# Changing a nanobody against an AraC/XylS-type domain

The starting design is a nanobody that sets its three binding loops (CDRs) and part of its framework against a mostly helical face of an HTH araC/xylS-type domain-containing protein from Bacteroidota. Structures and binding effects here are model predictions, so experiments might show otherwise.

Target: METRQLYLHPELSLAEVAEELQVPRHHLTQALNTEIGRNFYTYINELRVKIFMEKVVDPRNKDYTFLSIAYDCGFNSKSTFNSVFKRITGFTPSEYLKSVGRIE

Starting nanobody: QVQLQESGGGLVQPGGSLRLSCAASGSISSFWIIGWYRQPPGKQREWVATIARNGAIKYADSVKGRFAISRDNAKNTVYLQMNDLKPEDTAVYYCNAFGSSGLSWGQGTQVTVSS

Numbering is sequential along each chain, with no antibody scheme. Binder Trp32, Ile33 and Phe98 gather around target Met53, while CDR2 covers target Phe91. Binder Arg45 and Lys58 form salt bridges with target Glu46 and Glu95, respectively. Changes are always in the binder, and each variant is compared with the parent sequence, the best design so far.

## Isoleucine 33 to leucine, alanine 56 to glycine

Problem: What follows from reshaping a CDR1 side chain and removing a CDR2 methyl group?

Solution: The variant is predicted to bind far worse, with no reliable placement. Ile33 nestles against target Met53, Thr89, Phe91 and Tyr96, and Ala56 against Phe91. Either change could loosen this largely hydrophobic fit.

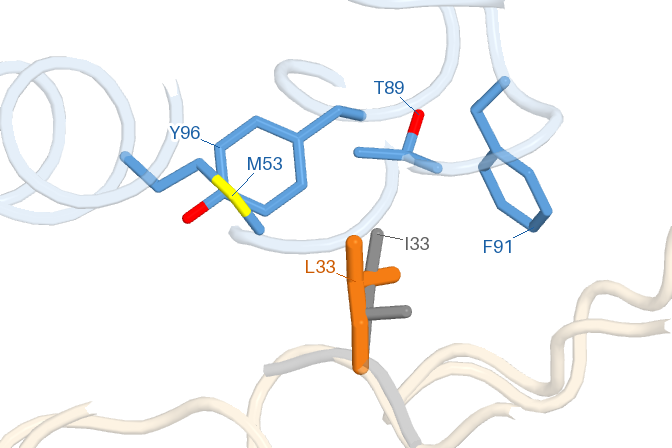
Isoleucine 33 to leucine beside target Met53, Thr89, Phe91 and Tyr96, with the old side chain gray, the new orange and the target blue. These views use one predicted model apiece and draw its polar contacts as dashes; the text follows the consensus of the predictions, so the two can differ.

## Isoleucine 33 to valine, serine 101 to leucine

Problem: How does a smaller CDR1 residue fare alongside a larger one in CDR3?

Solution: It ranks lower, and its position is uncertain. Valine may underfill the space Ile33 occupies, though leucine could also be unwelcome where Ser101 grazes target Lys50 and Glu54.

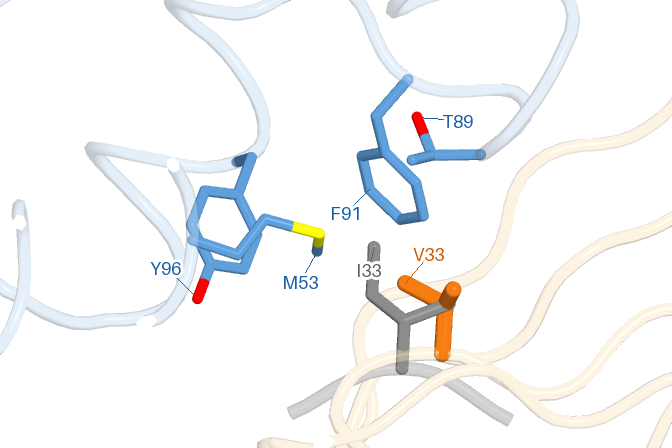
Isoleucine 33 to valine, with target Met53, Thr89, Phe91 and Tyr96.

## Serine 101 to tyrosine

Problem: What does an aromatic ring do at this CDR3 position?

Solution: Predicted binding is essentially unchanged. Like serine, tyrosine only brushes target Lys50 and Glu54, suggesting a peripheral position with room to spare. The parent sequence stays.

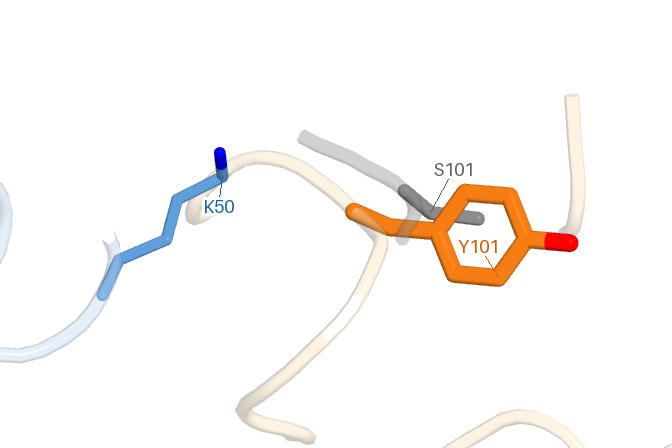
Serine 101 to tyrosine, with target Lys50.

## Alanine 56 to threonine, lysine 58 to threonine

Problem: How does CDR2 respond to a pair of threonines?

Solution: The modelled interaction gets much weaker, leaving no dependable pose. Threonine cannot reproduce the Lys58 salt bridge to target Glu95, and at position 56 it may crowd target Phe91. Their shares cannot be separated.

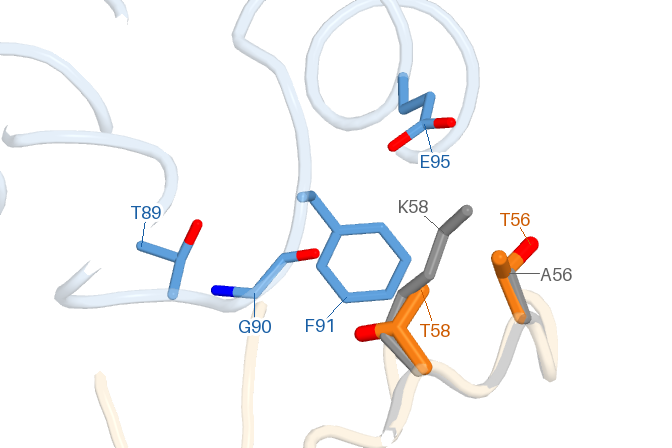
Both threonine changes, overlaid on the parent pose near target Phe91 and Glu95.

## Asparagine 54 to aspartate, alanine 56 to glycine

Problem: What happens when CDR2 gains a negative charge and a glycine?

Solution: This variant is far inferior by the score, and its placement is unresolved. Aspartate puts a charge where Asn54 meets target Ser99, while glycine removes the methyl that touches target Phe91. Either might be responsible.

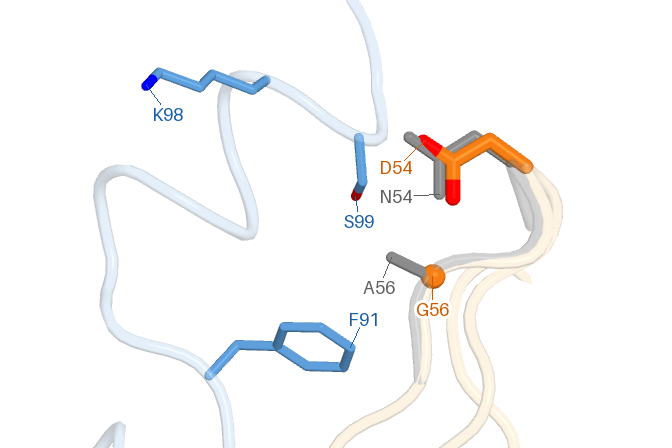
Asparagine 54 to aspartate and alanine 56 to glycine, overlaid on the parent pose near target Phe91, Lys98 and Ser99.

## Phenylalanine 31 to isoleucine, lysine 58 to threonine

Problem: What comes of β-branched residues at these CDR1 and CDR2 sites?

Solution: The pair is predicted to weaken binding greatly, and no convincing complex emerges. Phe31 has no lasting target contact, whereas Lys58 lies along target Gly90 and Phe91 and pairs with Glu95. Losing lysine is the likelier cause, though it is not isolated here.

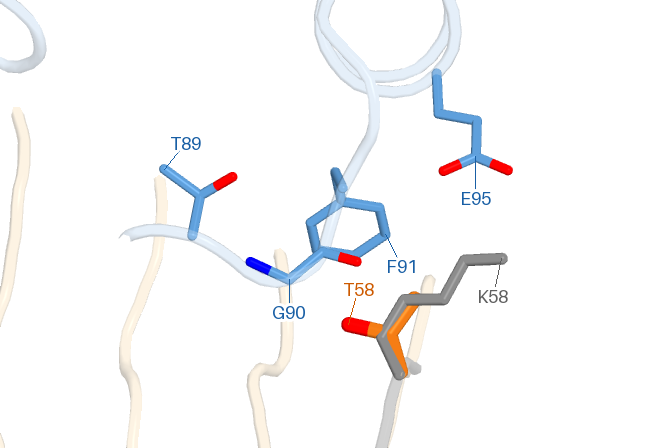
Lysine 58 to threonine, overlaid on the parent pose near target Gly90, Phe91 and Glu95.

## Isoleucine 33 to glutamate, asparagine 54 to tyrosine

Problem: How do an acid in CDR1 and a ring in CDR2 fare together?

Solution: The variant ranks far lower, with no trustworthy orientation. Burying a carboxylate beside target Met53 and Phe91 would probably be costly, although tyrosine may also fit poorly near target Ser99.

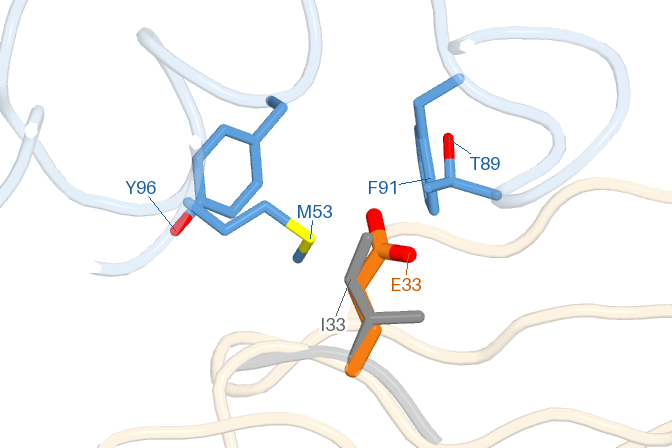
Isoleucine 33 to glutamate, overlaid on the parent pose near target Met53, Phe91 and Tyr96.

## Threonine 50 to glutamate

Problem: What does a longer, charged side chain do at the start of CDR2?

Solution: The design is predicted to bind much worse, and the model cannot settle its position. Thr50 hydrogen-bonds to the backbone of target Thr89. Glutamate probably cannot mimic that short-range bond and may bring charge into a tight space.

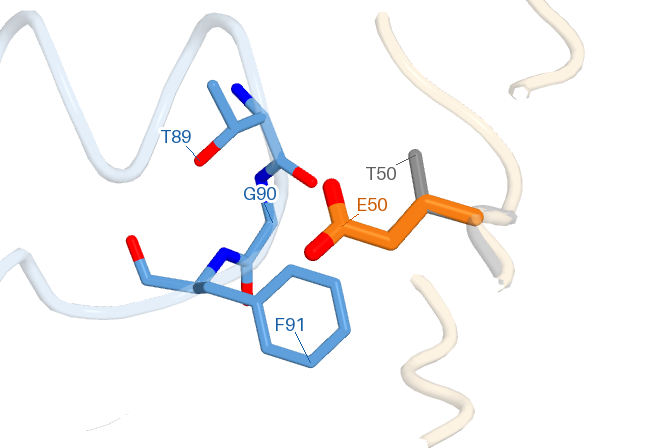
Threonine 50 to glutamate, overlaid on the parent pose near target Thr89, Gly90 and Phe91.

## Lysine 58 to glutamine

Problem: What happens when this CDR2 residue stays polar but becomes neutral?

Solution: The modelled interaction weakens sharply, and the pose becomes uncertain. Glutamine can hydrogen-bond but cannot form a salt bridge with target Glu95. Together with the threonine variants, this suggests that lysine's charge and reach matter.

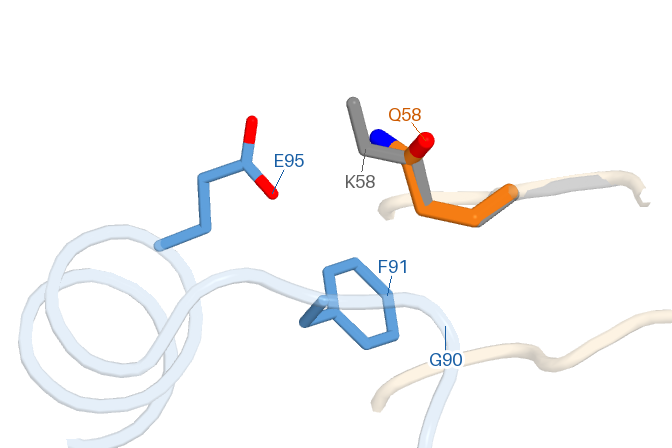
Lysine 58 to glutamine, overlaid on the parent pose near target Gly90, Phe91 and Glu95.

## Phenylalanine 98 to tryptophan

Problem: How does a larger aromatic residue fare in CDR3?

Solution: It is predicted to strengthen binding. Tryptophan keeps phenylalanine's partners, target Lys50, Met53 and Ile88, and its broader ring may cover their nonpolar parts more fully. This variant becomes the parent sequence.

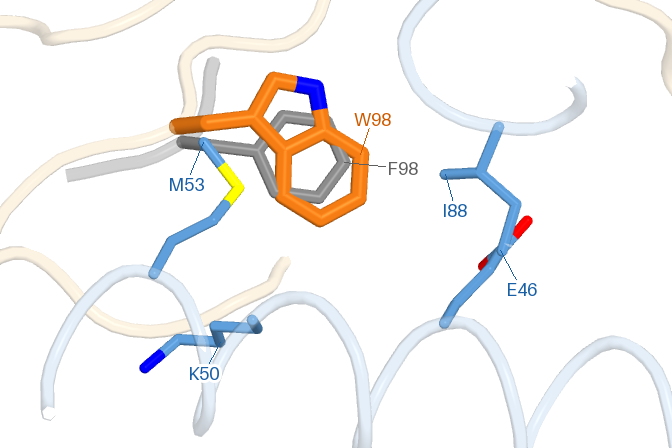
Phenylalanine 98 to tryptophan, with target Lys50, Met53 and Ile88.

## Arginine 53 to lysine, tryptophan 98 to tyrosine

Problem: What results from swapping one basic residue and one aromatic residue?

Solution: The variant ranks higher, and both changes are carried forward. Arg53 skims target Val100, while Lys53 skims target Ser99. Tyr98 keeps target Lys50 and Met53 but lets go of Ile88. These contacts do not explain the gain, and neither change can be credited alone.

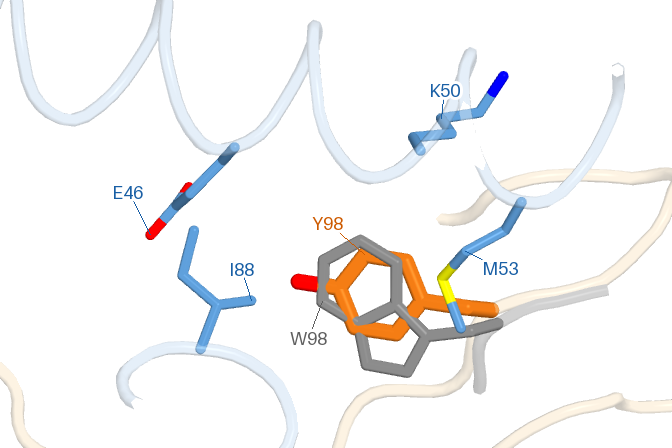
Tryptophan 98 to tyrosine, with target Lys50, Met53 and Ile88.

## Glycine 99 to serine

Problem: What does giving this CDR3 glycine a side chain do?

Solution: The modelled interaction gets stronger, making this the new parent sequence. Neither residue holds a steady target contact, but binder Thr50 now meets target Phe91, and binder Tyr98 reaches target Val49. Serine is less flexible than glycine and may act indirectly by steadying the loop.

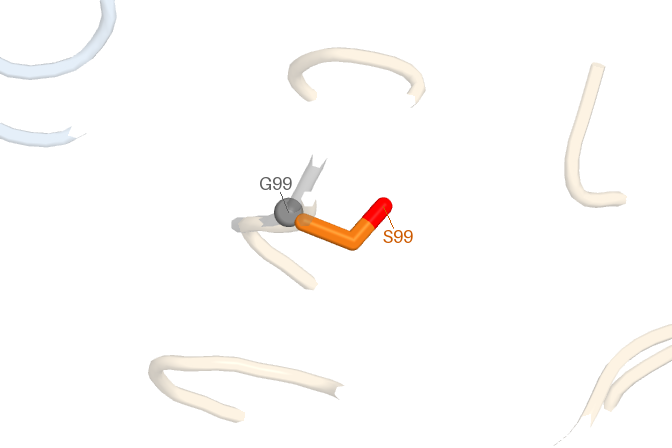
Glycine 99 to serine, with no target residue close enough to draw.

## Isoleucine 57 to leucine, glycine 102 to leucine

Problem: How do leucines at these CDR2 and CDR3 sites compare with the parent sequence?

Solution: The variant ranks about level and is not kept. Position 57 still grazes target Phe91, and position 102 brushes target Lys50 but no longer Glu54. Binder Tyr98 trades target Val49 for Ile88, binder Ile33 loses target Tyr96, and the Arg45 salt bridge disappears. Some rearrangement seems tolerable.

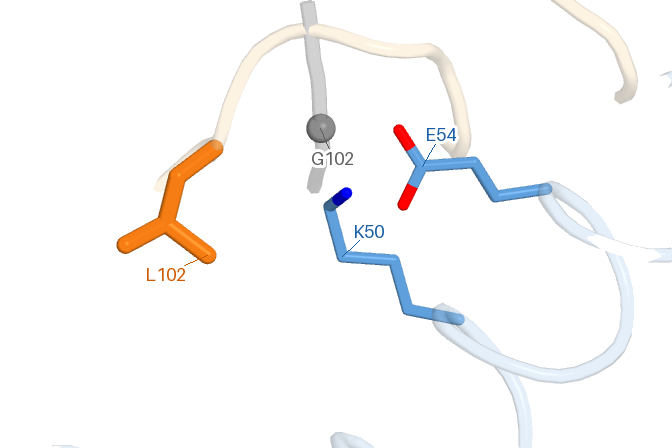
Glycine 102 to leucine, with target Lys50 and Glu54.

## Asparagine 54 to serine

Problem: What does a smaller polar residue do in this part of CDR2?

Solution: The change is predicted to weaken binding greatly. Serine still touches target Ser99, but binder Trp32 loses target Val100. That hardly explains so large a drop; perhaps asparagine's bulk helps support the neighboring loops.

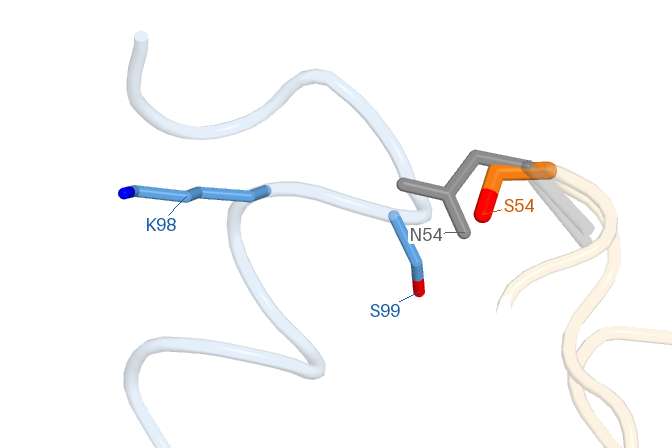
Asparagine 54 to serine, with target Lys98 and Ser99.

## Threonine 50 to isoleucine

Problem: What follows from keeping the β-branch but replacing the hydroxyl?

Solution: This variant is inferior by the score. Isoleucine still contacts target Phe91, but the hydrogen bond to the target Thr89 backbone is gone. Binder Trp47 gains target Arg87, while binder Ile33, Tyr98 and Leu103 lose target Tyr96, Val49 and Lys50, respectively. As with glutamate, losing the small hydroxyl anchor is a plausible cause.

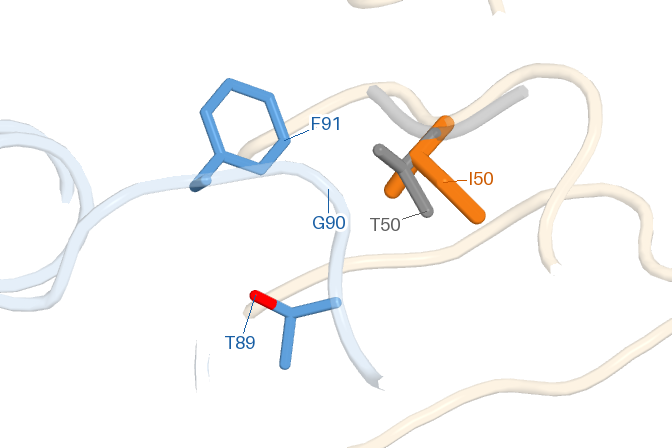
Threonine 50 to isoleucine, with target Thr89, Gly90 and Phe91.

## Asparagine 54 to leucine, tyrosine 98 to phenylalanine

Problem: What happens when both positions shed their polar groups?

Solution: Predicted binding holds about steady, so the parent sequence stays. The pose shifts: position 54 moves from target Ser99 to Val100, and Phe98 adds target Ile88. Binder Trp32 gives up target Val57, Tyr96 and Val100 for Lys50. Binder Ala52 gains target Tyr96, and binder Tyr37 hydrogen-bonds to the target Arg87 backbone. Gains and losses may cancel, and asparagine appears replaceable in this setting.

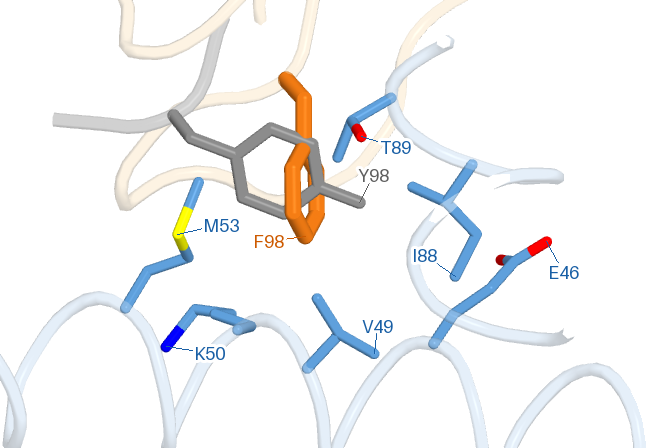
Tyrosine 98 to phenylalanine, with target Val49, Lys50, Met53 and Ile88.

## What this target wants from a binder

The best design carries arginine 53 to lysine, phenylalanine 98 to tyrosine and glycine 99 to serine. It is predicted to bind far better than the start, with a confidently modelled interface.

Final nanobody: QVQLQESGGGLVQPGGSLRLSCAASGSISSFWIIGWYRQPPGKQREWVATIAKNGAIKYADSVKGRFAISRDNAKNTVYLQMNDLKPEDTAVYYCNAYSSSGLSWGQGTQVTVSS

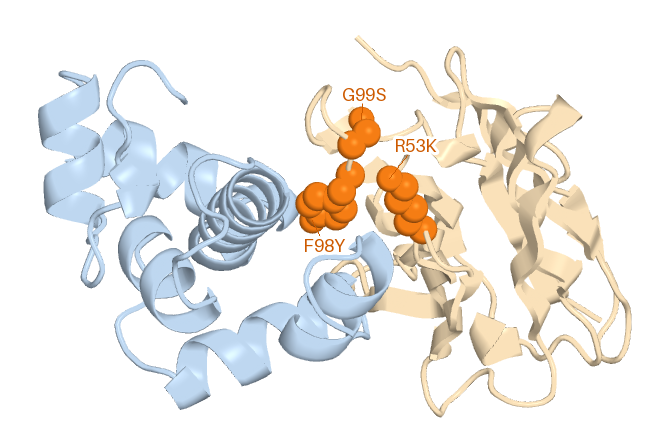
The final complex, with the target pale blue, the binder pale orange and changed side chains as orange spheres.

The predictions favor hydrophobic cover for target Met53, Phe91 and Tyr96, supplied by binder Trp32 and Ile33, with an aromatic residue at binder position 98 against target Val49, Lys50 and Met53. They favor serine over glycine just after that ring.

In CDR2, they favor Thr50 for its hydrogen bond to the target Thr89 backbone, Lys58 for its charge opposite target Glu95, and Asn54 over serine. Binder Tyr37 and Arg45 add framework contacts to the target Ile88 backbone and Glu46, though neither is varied.

Avoid neutralizing Lys58, shrinking Asn54 to serine, or putting glutamate or isoleucine at binder position 50. Binder Ile33 and Ala56 also look worth keeping, though they are only changed in pairs. Added bulk at binder positions 101 and 102 brings no predicted benefit.